The target is the addiction module antidote protein, HigA family, from Verrucomicrobiae.

Target sequence: MNLKTNPAAGLIHDELEARGIAASRAAEGMHIPRSRLSDIFGGRKGVSVDTALRIERYLGISASLLMRLQADFDLSKATREKGAELKRTIKPLTV

Starting binder: MKEEEKLSLLYRIAIFLFRDAMSEDGKDKEIKEEDEEELKKARKKAKNLREFKEYYKDIFEKIYERLGGSDIAKLFLNYFKEFVEFDEKQ

Computed backbone of the complex, before any changes:
Amino acid sequence: MNLKTNPAAGLIHDELEARGIAASRAAEGMHIPRSRLSDIFGGRKGVSVDTALRIERYLGISASLLMRLQADFDLSKATREKGAELKRTIKPLTV
Amino acid sequence: MKEEEKLSLLYRIAIFLFRDAMSEDGKDKEIKEEDEEELKKARKKAKNLREFKEYYKDIFEKIYERLGGSDIAKLFLNYFKEFVEFDEKQ
């Protein structure tokens, strides 16, 4: 599967929908700008550690889990964008 | 947070991780509709968080055995550990 969508963003979005919480109300409750959640859900921004901690407090989703999902996404994206160049320019250390 | 709310949250996280982990494999659908149905059954019969964790663990272990210890299975097992420890903090 191609990780074009950020799973950390997906989990947050799905939880807000499951609880019937509007994104604007969630942003207010977490004391973050409304645009931050919009950007996260729109794929323009990742989930930062600060935002993950606020989501954990607000929704109960582990911040550690969110950061792992974010890291998986970042790695998948970077591998697609830079992987071939890195293979061409960096040689594995041989034993 | 009330016990039922915690159970519902943990169930939703579990179902999300099933779907996310399976999407990463990408080649064959190693996780089947039956596997998700087992998770739904576990949610319905679990009386508390401890029981749900036990049922979840059993389901995942069967899937892990079927996957043969692939990199995806190992990653999913690491997420399971975080899931179990999350509840102990709450």
């Amino acid at each position: 599967m191609n990780l074009k969508t950020n799973p950390a963003a997906g989990l947050i979005h799905d939880e807000l929908e499951a609880r019937g919480i509007a994104a604007s109300r969630a942003a207010e409750g977490m004391h973050i700008p409304r645009s931050r959640l919009s950007d996260i859900f729109g794929g323009r921004k990742g989930v930062s550690v600060d935002t993950a901690l606020r989501i954990e407090r607000y929704l109960g989703i582990s911040a550690s889990l969110l950061m792992r999902l974010q890291a998986d996404f970042d790695l998948s994206k970077a591998t697609r964008e830079k992987g071939a160049e890195l293979k061409r320019t960096i040689k594995p250390l041989t034993v | 947070m009330k016990e039922e709310e915690k159970l519902s949250l943990l169930y939703r996280i579990a179902i999300f991780l099933f779907r996310d982990a399976m999407s990463e494999d990408g080649k064959d659908k190693e996780i089947k509709e039956e596997d998700e149905e087992e998770l739904k059954k576990a949610r319905k019969k679990a009386k508390n968080l401890r029981e749900f964790k036990e049922y979840y663990k059993d389901i995942f272990e069967k899937i892990y055995e079927r996957l043969g210890g692939s990199d995806i299975a190992k990653l999913f097992l690491n997420y399971f550990k975080e899931f179990v420890e999350f509840d102990e903090k709450q």

All structures and binding outcomes here are computed predictions, and none has been measured in an experiment.

## Mutant 1: F16M+S23A+F86L

With F16M+S23A+F86L, predicted affinity decreases sharply from the starting design. Binder F16, on helix 1, originally covers target P7, G10 and L11, while F86, on helix 4, rests against target G60, I61 and S62. Binder S23 has no lasting contact. The mutant cannot be placed reliably, and the substitutions' separate effects are unresolved.

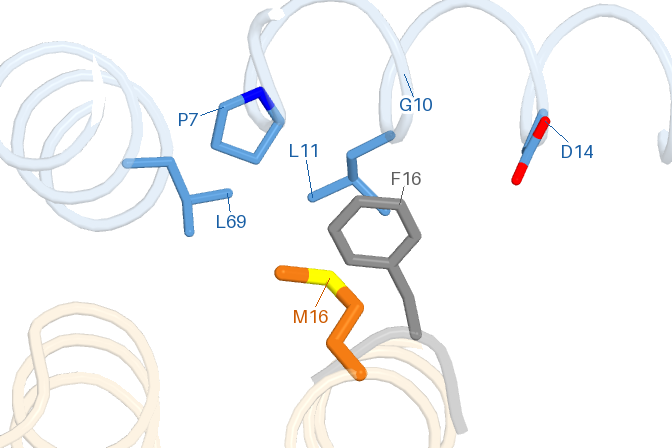
F16M overlaid on the earlier pose, with the old side chain gray, the new one orange, and target P7, G10, L11 and D14 blue. Each close-up shows one of several predicted models, with close polar atoms joined by dashes; some don't hold up in repeat predictions, and the text doesn't count them.

## Mutant 2: F16M

F16M alone makes predicted binding much weaker. No dependable pose remains, which suggests that flexible methionine cannot replace a flat ring against the target helix, where G10 leaves room for close packing.

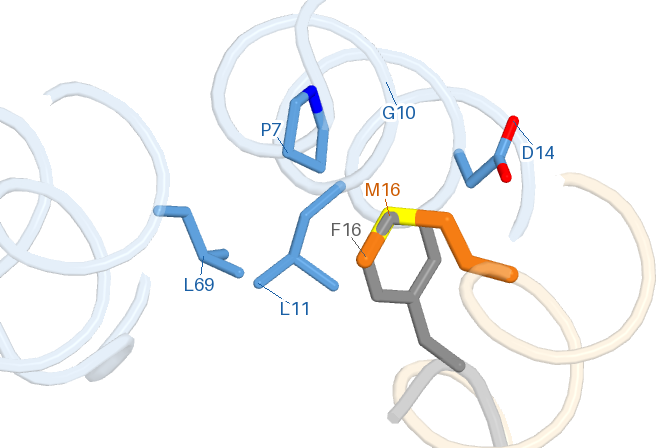
F16M beside target P7, G10, L11 and D14.

## Mutant 3: F16V

The modelled interface deteriorates with F16V, though less than with methionine. Placement is again uncertain. Valine is hydrophobic but probably too short to span target P7, G10 and L11.

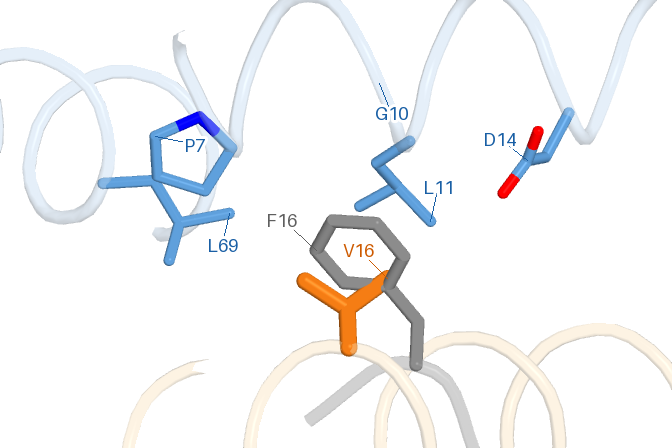
F16V with target P7, G10, L11 and D14.

## Mutant 4: L75V

L75V, on helix 4, greatly decreases predicted affinity. The original leucine only grazes target D72, yet the mutant has no convincing pose. That marginal contact does not explain the loss.

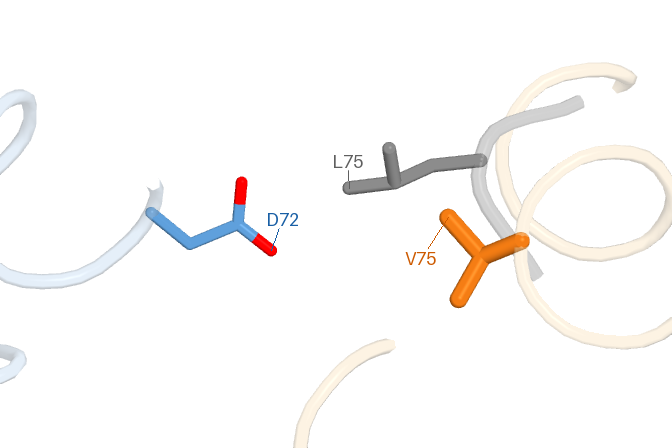
L75V on the earlier pose, near target D72.

## Mutant 5: I13M

Predicted binding is far weaker with I13M. The helix 1 isoleucine sits against target L65, and with methionine the binding mode becomes unclear. A longer side chain may fit this space poorly despite being hydrophobic.

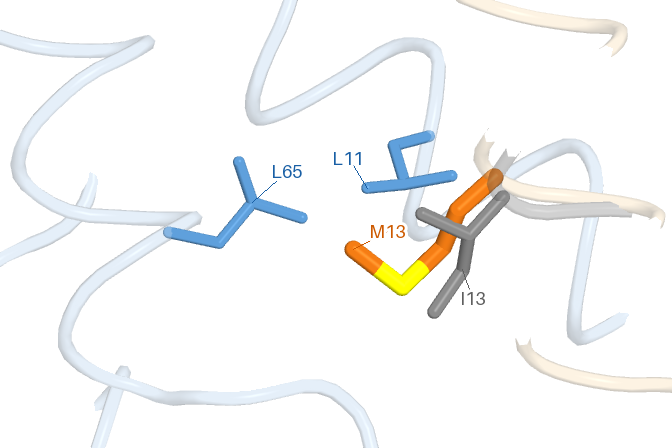
I13M superimposed on the earlier pose, with target L11 and L65.

## Mutant 6: F16Y

F16Y decreases predicted affinity. Although the ring survives, a reliable pose does not. The added hydroxyl may be hard to accommodate near the nonpolar patch of target P7, G10 and L11.

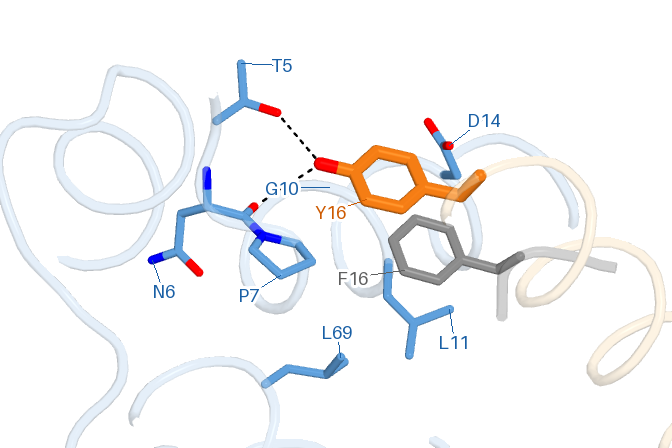
F16Y among target T5, N6, P7, G10 and L11.

## Mutant 7: L9S+F16V+E82M

L9S+F16V+E82M gives weaker predicted binding, with no settled pose. Binder L9, on helix 1, originally touches target E15 and G60. Binder E82, on helix 4, hydrogen-bonds to target S64, leans on L65 and pairs with R68. Serine sheds bulk and methionine removes the charge, but F16V alone already gives a comparable decline.

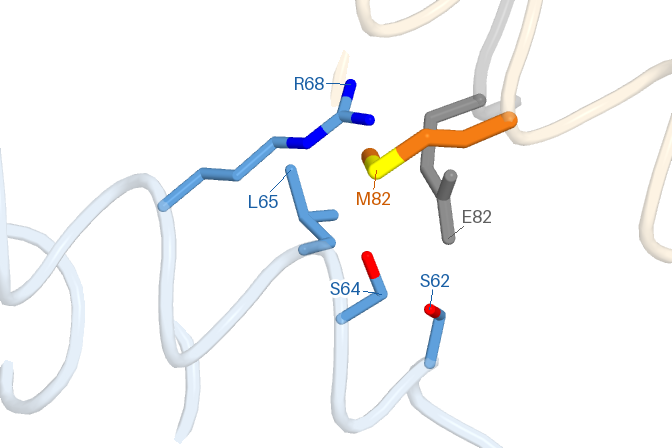
E82M on the earlier pose, with target S62, S64, L65 and R68.

## Mutant 8: R12G+L17F+S23N

The modelled interface deteriorates severely with R12G+L17F+S23N, all on helix 1. In the current lead, R12 forms a salt bridge with target E15, and binder L17 just brushes target L69. The mutant's placement is unreliable, and lost charge, added bulk or both could contribute.

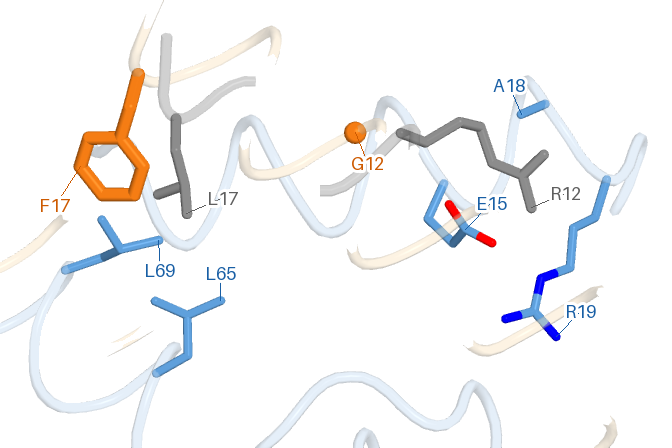
R12G and L17F on the earlier pose, with target E15, A18, R19, L65 and L69.

## Mutant 9: F86N

Predicted affinity falls steeply with F86N. A small polar amide replaces the ring lying across target G60, I61 and S62, and the complex becomes uncertain. The starting design may depend on this packing.

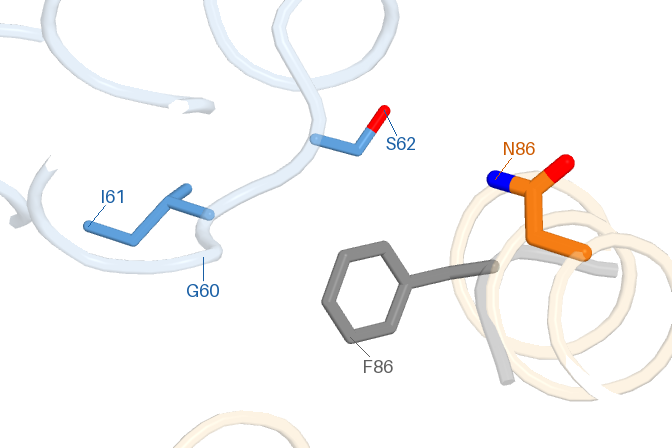
F86N overlaid on the earlier pose, beside target G60, I61 and S62.

## Mutant 10: F16N+S23F+E82Q

F16N+S23F+E82Q leaves predicted binding much weaker, without a trustworthy pose. It removes both the ring over target G10 and the charge facing target R68. The loss fits the earlier sensitivity of binder F16, though no substitution is isolated.

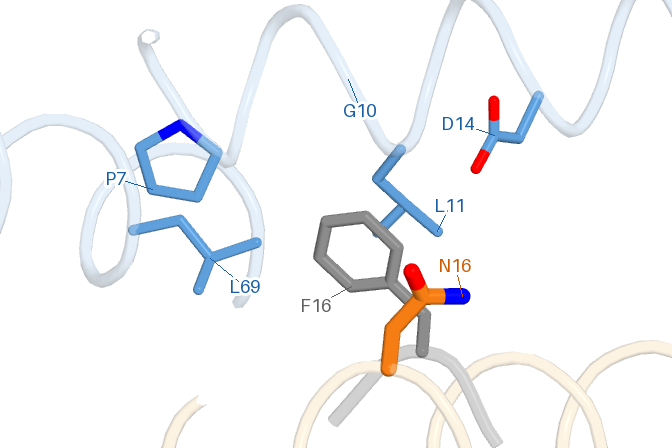
F16N on the earlier pose, facing target P7, G10 and L11.

## Mutant 11: I13F

With I13F, the modelled interface deteriorates badly. The binder no longer docks convincingly against target L65. Phenylalanine and methionine both reach farther than isoleucine and lack its beta branch, suggesting that this site prefers a compact residue.

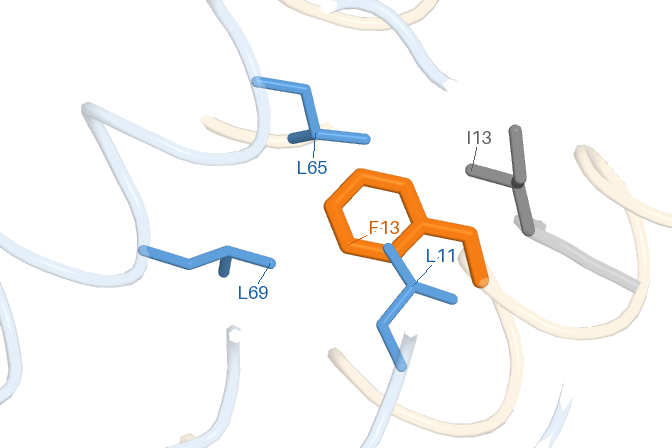
I13F on the earlier pose, with target L11, L65 and L69.

## Mutant 12: L17Y

L17Y brings a large decrease in predicted affinity. Leucine has only a glancing contact with target L69, and tyrosine yields no clear pose. Crowding is plausible and would fit mutant 8, but the contacts do not establish it.

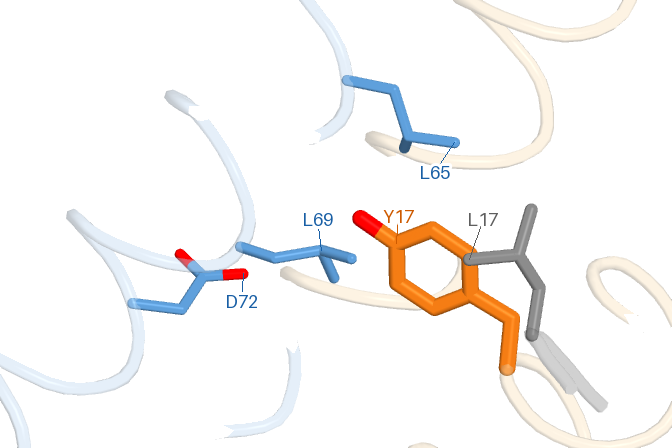
L17Y superimposed on the earlier pose, near target L65, L69 and D72.

## Mutant 13: R12G

On its own, R12G makes predicted binding far weaker, and the pose is unresolved. Arginine pairs with target E15 and touches A18, which apparently outweighs repulsion from nearby target R19. Glycine offers neither contact and may also loosen helix 1.

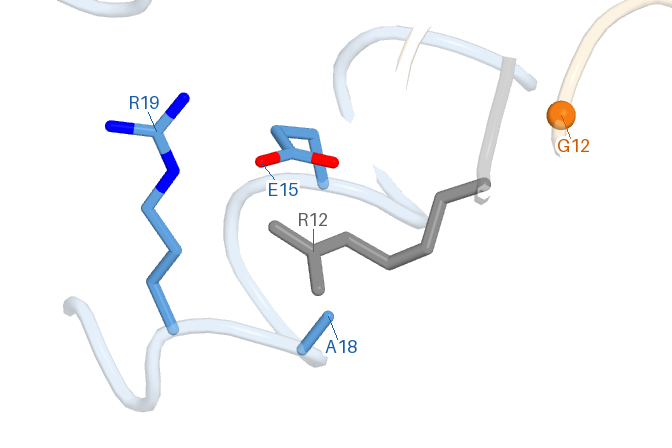
R12G on the earlier pose, opposite target E15, A18 and R19.

## Mutant 14: E24Q

With E24Q, predicted affinity increases greatly, and this mutant becomes the current lead. The helix 1 glutamate has no stable partner. Glutamine nestles against target L3 and T5, hydrogen-bonding to the backbone of K4 and T5 and to the T5 side chain. Its amide can donate hydrogen bonds as well as accept them, which probably suits this N-terminal loop. Elsewhere, binder I13 gains contact with target L11, and binder F16 with target D14.

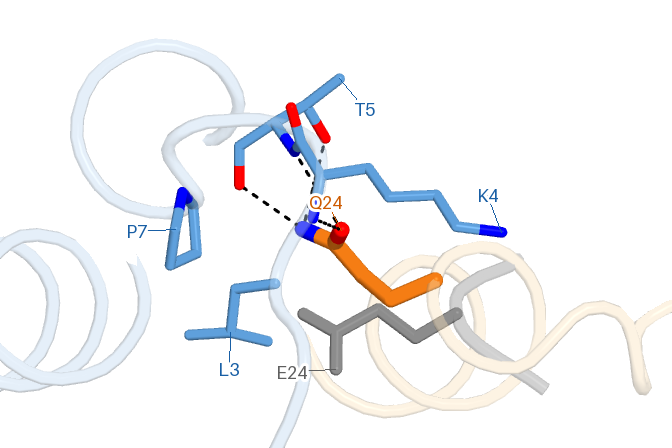
E24Q with the old binder overlaid on the new pose, beside target L3, K4, T5 and P7.

## Mutant 15: E82P

Predicted binding is essentially unchanged by E82P, which is not carried forward. Proline still touches target R68 but gives up the salt bridge, so that charge pair appears dispensable in the current lead.

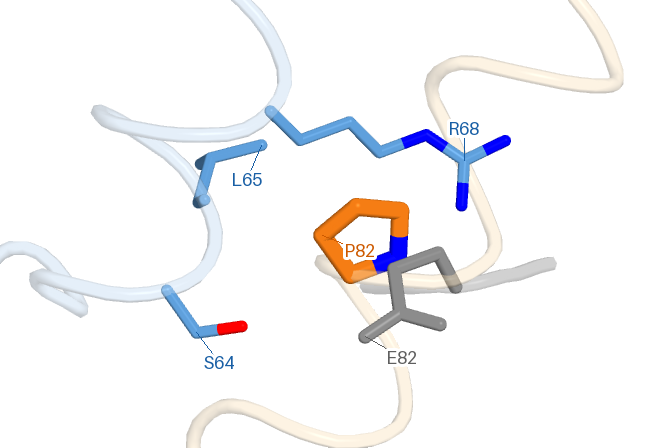
E82P next to target S64, L65 and R68.

## Mutant 16: E82W

E82W sharply weakens predicted binding and leaves no credible pose. Since proline also loses the salt bridge to target R68 at little cost, tryptophan's bulk is the likelier cause.

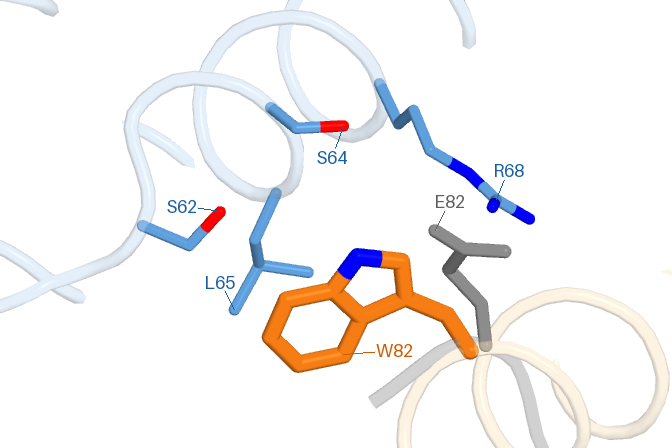
E82W with target S62, S64, L65 and R68.

## Mutant 17: I13T+L75R+F86A

The modelled interface improves with I13T+L75R+F86A, and all three join E24Q in the current lead. Where leucine only skims the target, binder R75 lies against target M1 and forms a salt bridge with target D72. Binder T13, compact and beta-branched, keeps target L11 but releases L65, and binder A86 gives up the contact with target S62. On helix 4, F76 gains target P7 and L69, and binder Y79 gains target R68.

The new charge pair may help, but no substitution can be credited alone. Given the F86N result, the ring at binder position 86 may be expendable only when other contacts compensate.

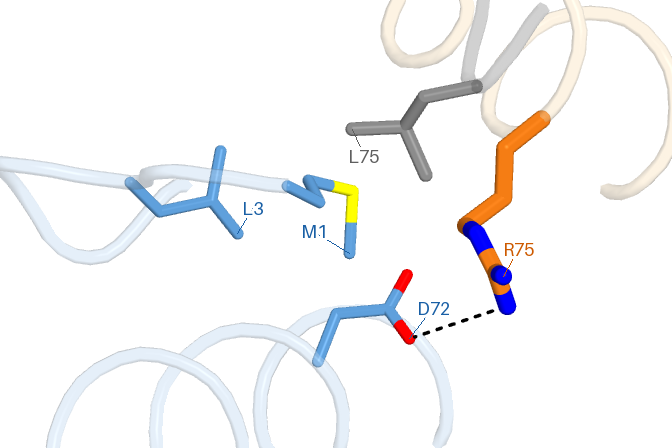
L75R beside target M1, L3 and D72.

## Mutant 18: Q24L

Predicted affinity decreases substantially with Q24L, so the current lead stays. Leucine's side chain cannot make glutamine's hydrogen bonds to target K4 and T5, and it finds no lasting contact. Binder R75 also loses target M1, suggesting that the amide holds the target's N-terminal loop in place.

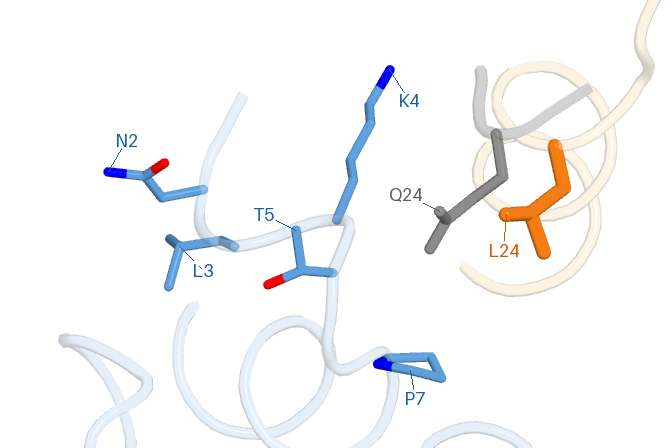
Q24L near target N2, L3, K4, T5 and P7.

## Mutant 19: L9Y+F16L+Q24E

L9Y+F16L+Q24E makes predicted binding much weaker and is not kept. It enlarges the leucine lying against target E15, G60 and I61, removes the ring over target G10, and undoes E24Q. No reliable pose emerges. Earlier mutants make the last two substitutions likely contributors, while the effect of L9Y is unknown.

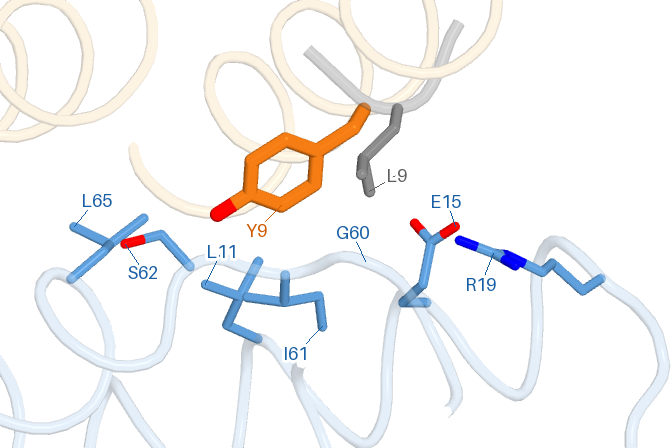
L9Y on the earlier pose, with target E15, G60 and I61.

## Final design

The best design overall is mutant 17, carrying I13T+E24Q+L75R+F86A, with a confidently modelled interface and far stronger predicted binding than the start.

Final binder: MKEEEKLSLLYRTAIFLFRDAMSQDGKDKEIKEEDEEELKKARKKAKNLREFKEYYKDIFEKIYERLGGSDIAKRFLNYFKEFVEADEKQ

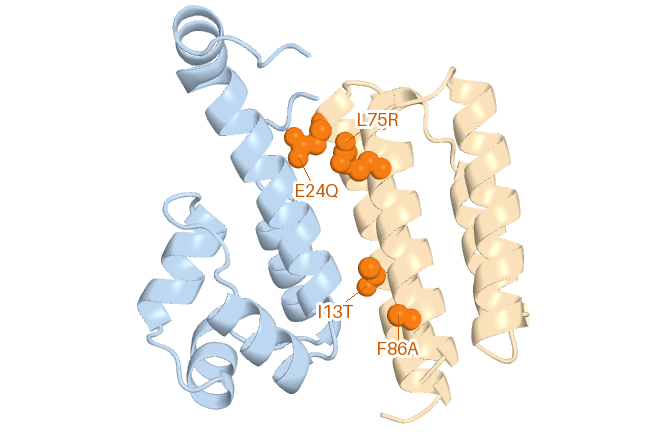
The final complex, with the target pale blue, the binder pale orange and the substituted side chains as orange spheres.

## What the target wants

On binder helix 1, the predictions favor glutamine at 24 to hydrogen-bond with the target's N-terminal loop, the only gain traced to a single substitution. They also favor phenylalanine at 16 over target P7, G10, L11 and D14, arginine at 12 opposite target E15, and a compact, beta-branched residue at 13. Binder L9 and L17 add packing, the latter against target L65 and L69.

On helix 4, the favored design pairs R75 with target D72, although this arginine is tested only in combination. Binder I72, F76, Y79 and F83 supply nonpolar and aromatic contacts, with Y79 also hydrogen-bonding to target D72, but no mutant varies them. The charge at binder position 82 appears optional, and alanine at 86 is tolerated in the final combination.

The predictions argue against replacing binder F16, even with tyrosine, and against glutamate or leucine at 24, glycine at 12, longer side chains at 13, tyrosine at 17 and tryptophan at 82. In the starting design, they also disfavor valine at 75 and asparagine at 86.